Interviewer: The target is a barstar (barnase inhibitor) domain-containing protein from Kribbella: MDVEARMPWLTTAPYLVEARELDATLRGLGQLGFWVVRAEAPEGGDVKDGLLVELSVRLGFSSLGAGSWAAFGDRLWDLLTARDETPVAVVIEGADLLLRRSLHTLVRCVHKLVSMTEGVGLSDAHAQRQVEYFFVGEWGGDAGAPALDG

The starting design is a 63-residue minibinder: SVDERKVAEIIFNAFKGEKDEEKEIENLLKAIGKSELSEEEVKKLKEIAEELIEEKKEEEKKR

Backbone model:
């Protein structure tokens, strides 16, 4: 599915999405047939554990060992290499708040998600599943999302 | 904010297109050094990069 053709306000993966563009982006992803997985940045507590638990729950992963990036990575690998060809959109809302609260957690999250997807694309496992990552926030970009019916 | 956007872009670009984890971390360190980020942001990102390097070394020792 061609994200940038359908949603021309999104230019370079992984995508930085302005909060005002989120509704149009979700509609575009739905029209492209993505399984949209929405995760919210934790508001308090241990930000790392909260994000890992939130992502694990939304992706349908086991919560056992949820405080571990290694365990999350193993489960993400299984998702990326599954025979199900339904494209997946992982939408992380409040990513700007995540950056402010724990830059470390944001870096670890992006590292795990992006490196894993790149690694699967180059492996003999023949990853056929499209997975795209969307980091939503108040990033200060143009309000350029087109108005759509709806 | 624009500053937060720049930090996120540095992180994204350091990790994409590269499958060698040690080289990804080196790319992050290079991008930080060329950036217009504040000294505090640079310090935080360097500490994170150093933690990633140390974590990788510990994994290799256990093999």

Where do they meet?

Designer: All structures and binding effects here are computed, not measured. The binder's first helix covers a hydrophobic patch, with A8 against target L16 and W139, and I11, F12 and F15 around target V110. Its second helix meets target H111 and S115. Its third lies along target L103, H104 and V107, with binder E55 forming a salt bridge to target R108.

Interviewer: What does K16W+K19P do, in the loop after the binder's first helix?

Designer: Predicted affinity increases, so this mutant becomes the parent, the design on which further substitutions are made. W16 keeps the lysine's hydrogen bond to the backbone of target A13 and adds packing against A13, P14, V114 and Y133. P19 retains target L122 and also reaches E118. A broad ring and a stiffer loop could both help, but their effects aren't separated.

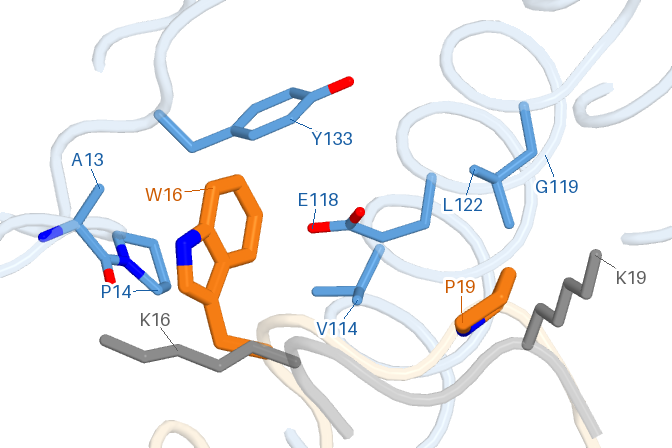
K16W+K19P near target A13, P14, V114, E118, L122 and Y133, with old side chains gray, new ones orange and target residues blue. Each close-up shows one of several predicted models, with close polar atoms joined by dashes; some don't hold up in repeat predictions, and the text doesn't count them.

Interviewer: How about I11M+E24D+E51D, one in each helix?

Designer: Predicted affinity decreases, and the parent stays. M11 adds target L106 to its contacts with V107 and V110. However, D24 loses the hydrogen bonds to target H111 and S115, and D51 loses the bond to H104. Aspartate is one carbon shorter than glutamate, so it may not reach these partners.

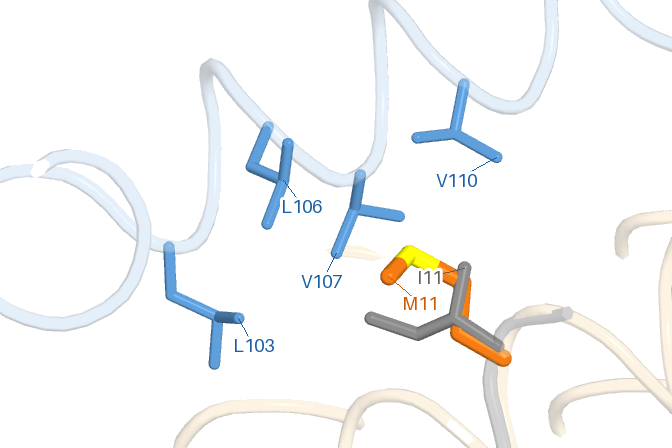
I11M beside target L103, L106, V107 and V110.

Interviewer: And E18K+E55S, in the loop and third helix?

Designer: There is a large decrease in predicted affinity. K18 gains a backbone hydrogen bond to target E118, but the short, neutral S55 cannot keep the salt bridge to target R108. Losing that charge pair is a plausible cause, though the charge reversal at 18 may contribute.

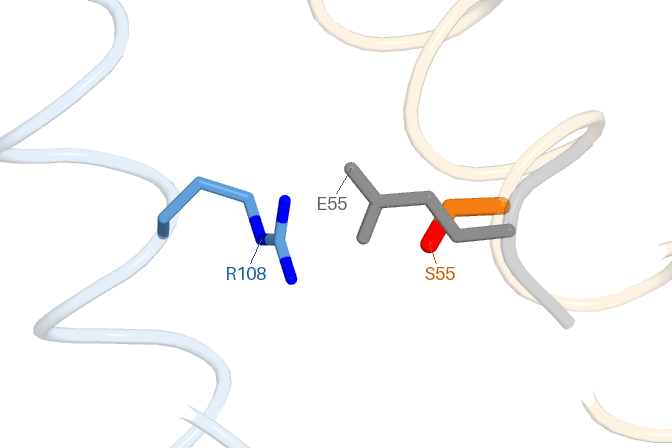
E55S with target R108.

Interviewer: What happens with F12H+P19V?

Designer: Predicted affinity decreases sharply, and the mutant has no reliable placement on the target. In the parent, F12 sits among target P14, L16, V110 and F135, while P19 rests against E118 and L122. Polar histidine probably suits that greasy pocket poorly, and valine removes proline's restraint on the loop.

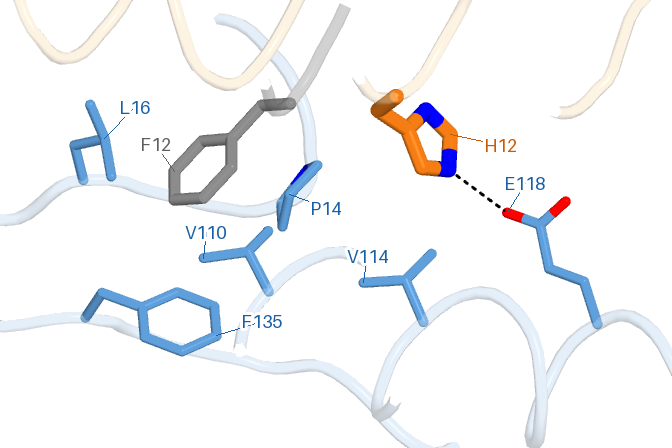
F12H among target P14, L16, V110 and F135.

Interviewer: What about K56Q alone, in the third helix?

Designer: It increases predicted affinity and is carried forward. The lysine has no stable target contact, and the glutamine only grazes target H111. Nearby, binder E21 gains a hydrogen bond to target S115, while binder E24 trades its bonds to H111 and S115 for one to the S115 backbone. The effect may be indirect, since Q56's own contact explains little.

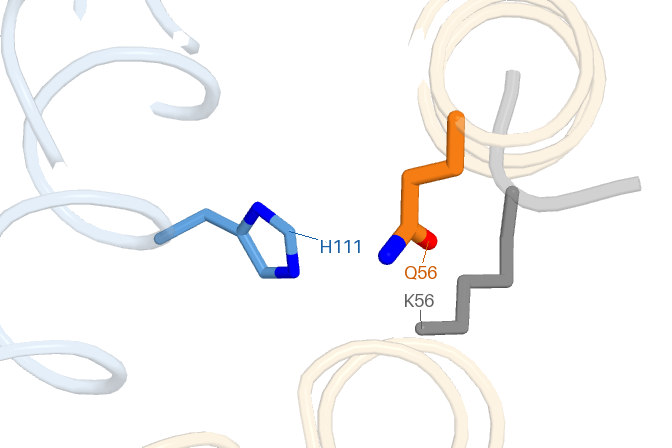
K56Q with target H111.

Interviewer: How does E9L+F15L+K44Y fare?

Designer: Predicted affinity decreases greatly, with no dependable bound structure. The parent's E9 touches target L16, its K44 skims L103, and its F15 spans V107, V110, H111 and V114. Leucine may be too small to replace that central ring, but any of the three substitutions could be responsible.

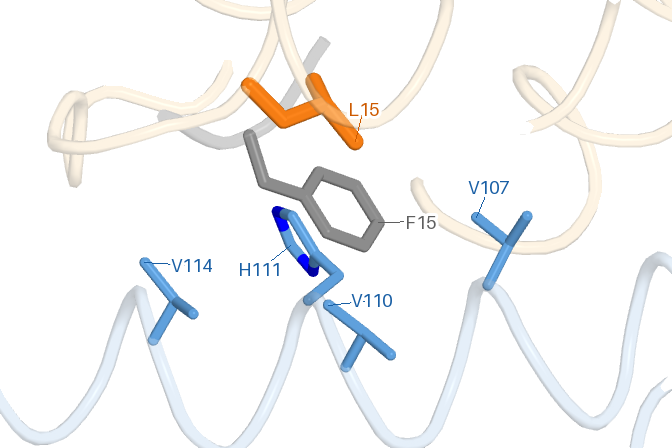
F15L beside target V107, V110, H111 and V114.

Interviewer: And R5Y, early in the first helix?

Designer: That decreases predicted affinity. Tyrosine keeps the contact with target W139 and adds L16, but gives up arginine's salt bridge to target E18. Binder E9 also loses touch with target L16. This edge of the site seems to prefer a flexible, positive side chain to an aromatic one.

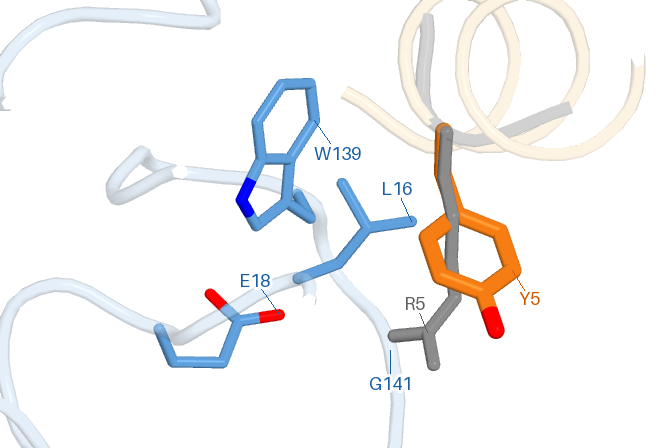
R5Y near target L16, E18 and W139.

Interviewer: What comes of S1D+E24F+E55N?

Designer: A steep decrease in predicted affinity, and the binder's position becomes uncertain. In the parent, S1 pairs backbones with target E138, E24 bonds to the S115 backbone, and E55 engages H104 and R108. Phenylalanine's side chain cannot make that hydrogen bond, and asparagine cannot form a salt bridge, so several polar links may fail together.

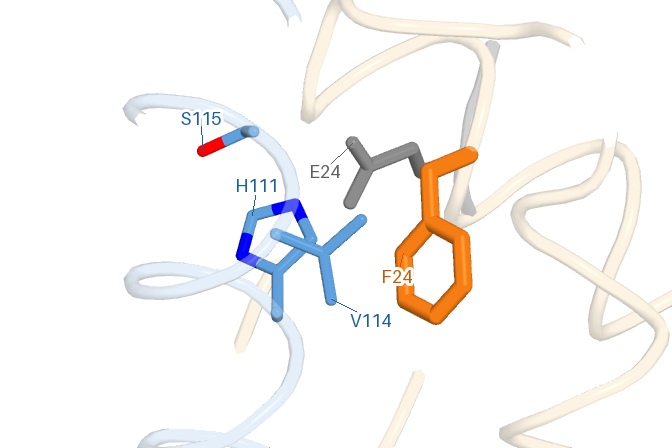
E24F, laid onto the parent's pose, with target H111, V114 and S115.

Interviewer: What about A8F+F12L, a helical turn apart?

Designer: Predicted affinity is about the same, so the parent stays. A8 touches only target L16 and W139, whereas F8 also reaches L99, L106, V110 and F135. Meanwhile L12 keeps target P14 and L16 but lets go of V110 and F135. The new ring appears to cover what the old one vacates, suggesting that this pocket can be filled from either position.

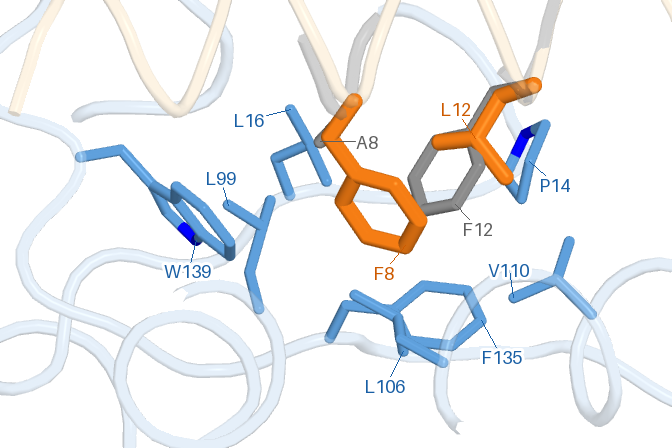
A8F+F12L among target P14, L16, L99, L106, V110, F135 and W139.

Interviewer: And E24Q by itself, in the second helix?

Designer: It leaves predicted affinity essentially unchanged and isn't kept. Glutamine still lies against target H111 and hydrogen-bonds to S115, in place of glutamate's bond to that residue's backbone. The negative charge looks dispensable when length and polarity are preserved.

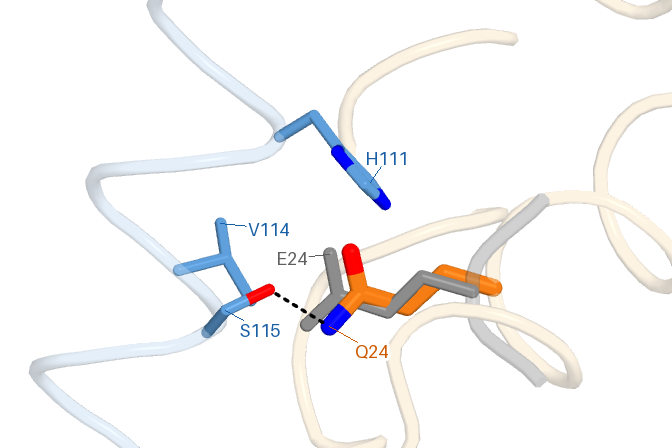
E24Q beside target H111, V114 and S115.

Interviewer: What does W16V+E18N do in the loop?

Designer: Predicted affinity decreases substantially. V16 keeps target P14 but loses A13, while N18 gains a backbone hydrogen bond to target E118. Binder P19 comes away from E118, and binder E21 loses its links to target H111 and K112. A short, branched valine may reshape the loop, although N18 could too.

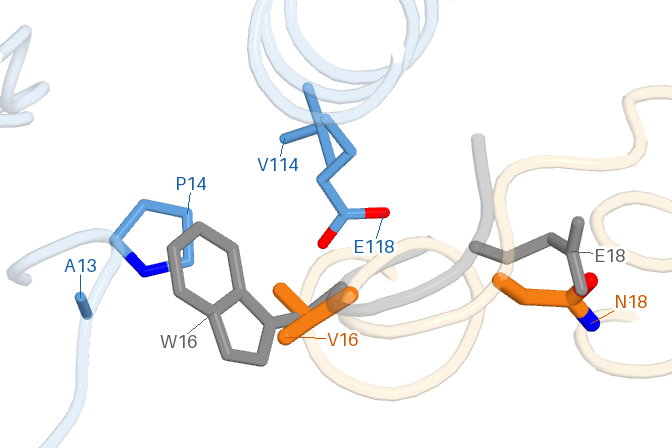
W16V+E18N near target A13, P14, V114 and E118.

Interviewer: How about E4L+K44Y, in the first and third helices?

Designer: The result is a large decrease in predicted affinity. L4 removes a negative charge near target D96 and keeps L99, but loses W139. Y44 brushes target L99 rather than L103. The whole binder shifts, and its S1 and V2 lose their backbone hydrogen bonds to target E138 and W139. Either substitution could drive that shift.

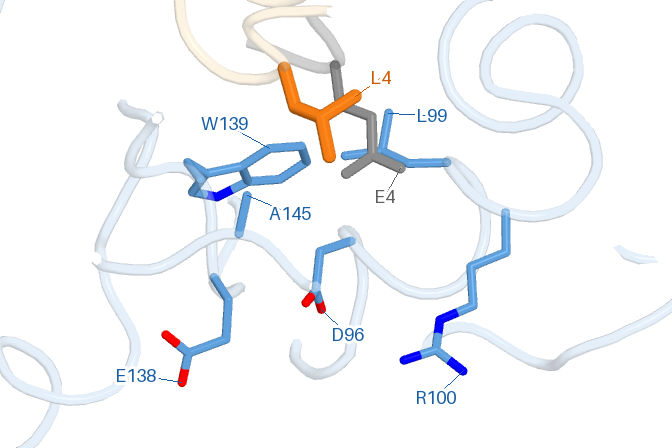
E4L with target D96, L99, R100, E138 and W139.

Interviewer: And E4P at the same position?

Designer: Predicted affinity holds roughly steady, and the parent is retained. Proline also removes the charge near target D96, but keeps both L99 and W139. The backbone bonds from binder S1 and V2 disappear here too, so their loss alone probably doesn't explain the previous mutant.

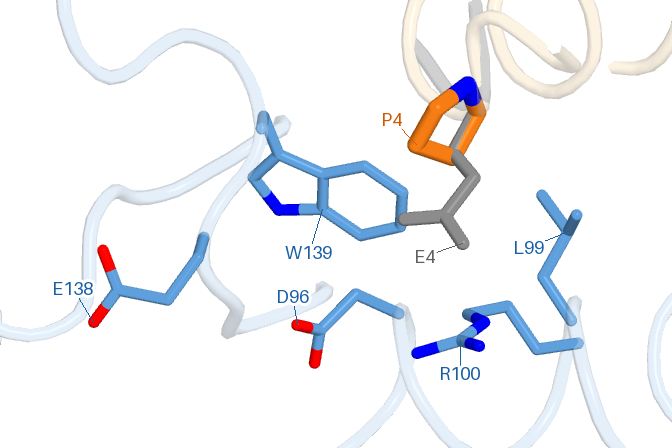
E4P with target D96, L99, R100, E138 and W139.

Interviewer: What happens with V2I+E24Y?

Designer: Predicted affinity decreases markedly. I2 loses the backbone bond to target W139 and only brushes L99. Y24 stays against target H111 but loses the packing and hydrogen bond at S115. As with E24F, a ring may fit this polar spot badly, though neither substitution appears alone.

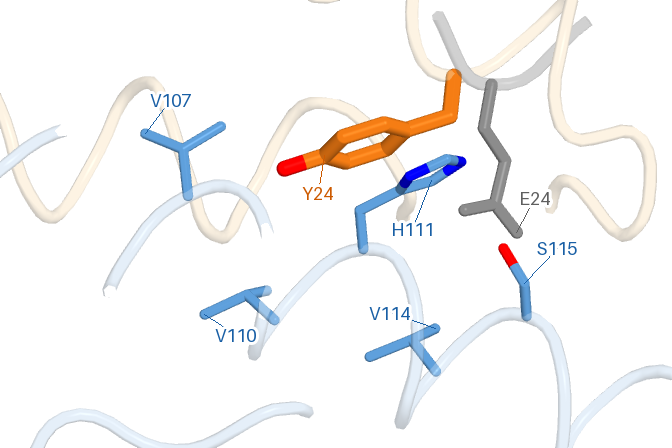
E24Y near target V107, V110, H111, V114 and S115.

Interviewer: And G17H+K44D?

Designer: This mutant decreases predicted affinity. Binder G17 makes a backbone hydrogen bond to target E118, which histidine loses, and binder E21 loses its bonds to target H111, K112 and S115. Position 44 hardly meets target L103 either way. Glycine may permit a loop shape that histidine resists, though D44 could also matter.

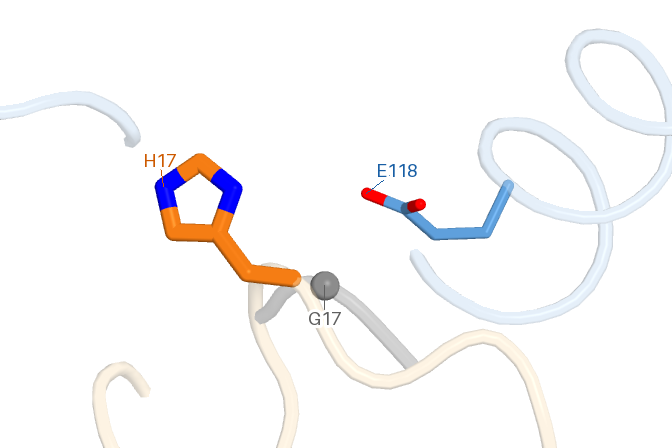
G17H with target E118.

Interviewer: What about W16R+E21P, in the loop and at the start of the second helix?

Designer: Predicted affinity increases greatly, making this the parent. R16 exchanges tryptophan's packing against target A13 and P14 for contact with T12 and a hydrogen bond to the A13 backbone. P21 keeps the backbone bond to target H111 but drops glutamate's other contacts, while binder E59 takes over the salt bridge to target K112. Proline often suits a helix's first turn and may steady this one, but the credit belongs to the pair.

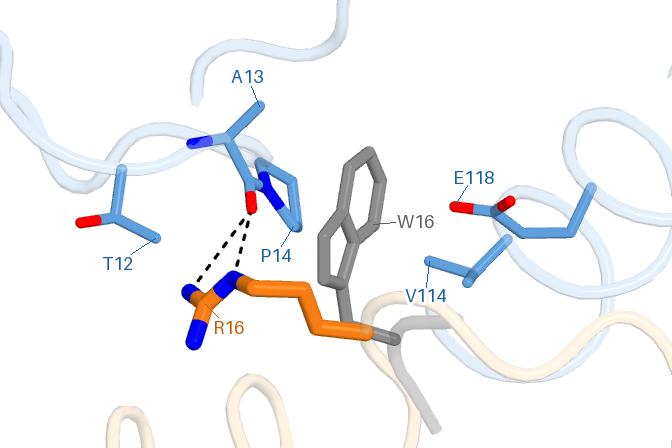
W16R near target T12, A13, P14, V114 and E118.

Interviewer: How does R5K+E24Q+I25L fare?

Designer: It brings an increase in predicted affinity, and all three are kept. Their target partners stay the same: W139 for K5, H111 and S115 for Q24, and H111 for L25. Target V107 gains contact with binder L52 and loses it with F15. Subtle repacking is possible, but the contacts offer no clear explanation.

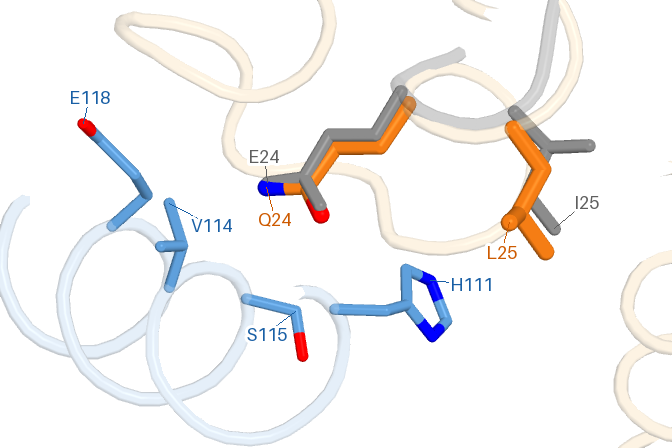
E24Q+I25L beside target H111, V114, S115 and E118.

Interviewer: And E41N, in the third helix?

Designer: There is no appreciable change in predicted affinity, so the parent stays. Neither side chain makes lasting contact with the target, which fits a tolerant position outside the interface. Binder K44 loses touch with target L103 at no evident cost.

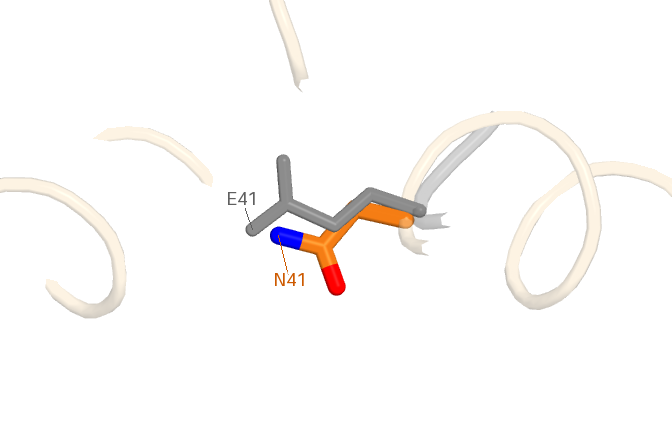
E41N, with no target residue close enough to be drawn.

Interviewer: Which design comes out best overall?

Designer: The one carrying R5K+K16R+K19P+E21P+E24Q+I25L+K56Q relative to the start. Its predicted affinity is far higher, and its interface is modelled with confidence. Its sequence is: SVDEKKVAEIIFNAFRGEPDPEKQLENLLKAIGKSELSEEEVKKLKEIAEELIEEQKEEEKKR

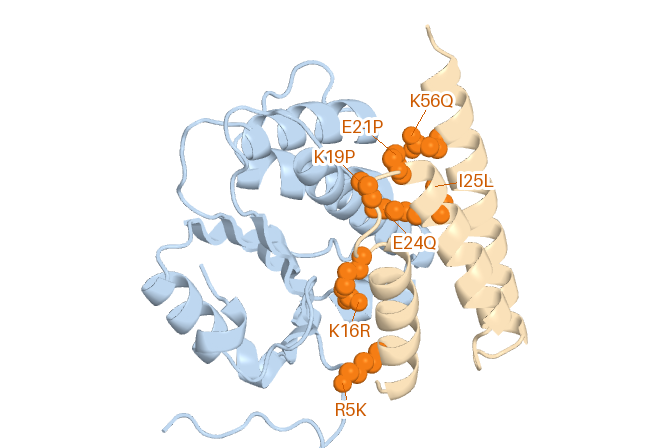
The whole final complex, with the target pale blue, the binder pale orange and side chains that differ from the start as orange spheres.

Interviewer: So what does this target want from a binder?

Designer: The predictions favor a hydrophobic center. Binder A8, I11, F12 and F15 cover the surface around target L16, V110, V114 and F135, while L45, I48 and L52 line target L103 and V107. They favor keeping aromatic bulk in the first helix, though the ring at 12 can move to 8.

Around that center, they favor a positive side chain at binder position 5, glutamate or glutamine at 24 facing target H111 and S115, and glutamates at 51 and 55 facing target H104 and R108. In and beside the binder's loop, they favor a long side chain such as arginine at 16, glycine at 17, and prolines at 19 and 21.

They argue against tyrosine at 5, histidine at 12, smaller residues at 15 or 16, rings at 24, and shorter side chains at 24, 51 or 55. Most of these preferences come from combined substitutions, so the predictions support the overall pattern more firmly than any single choice.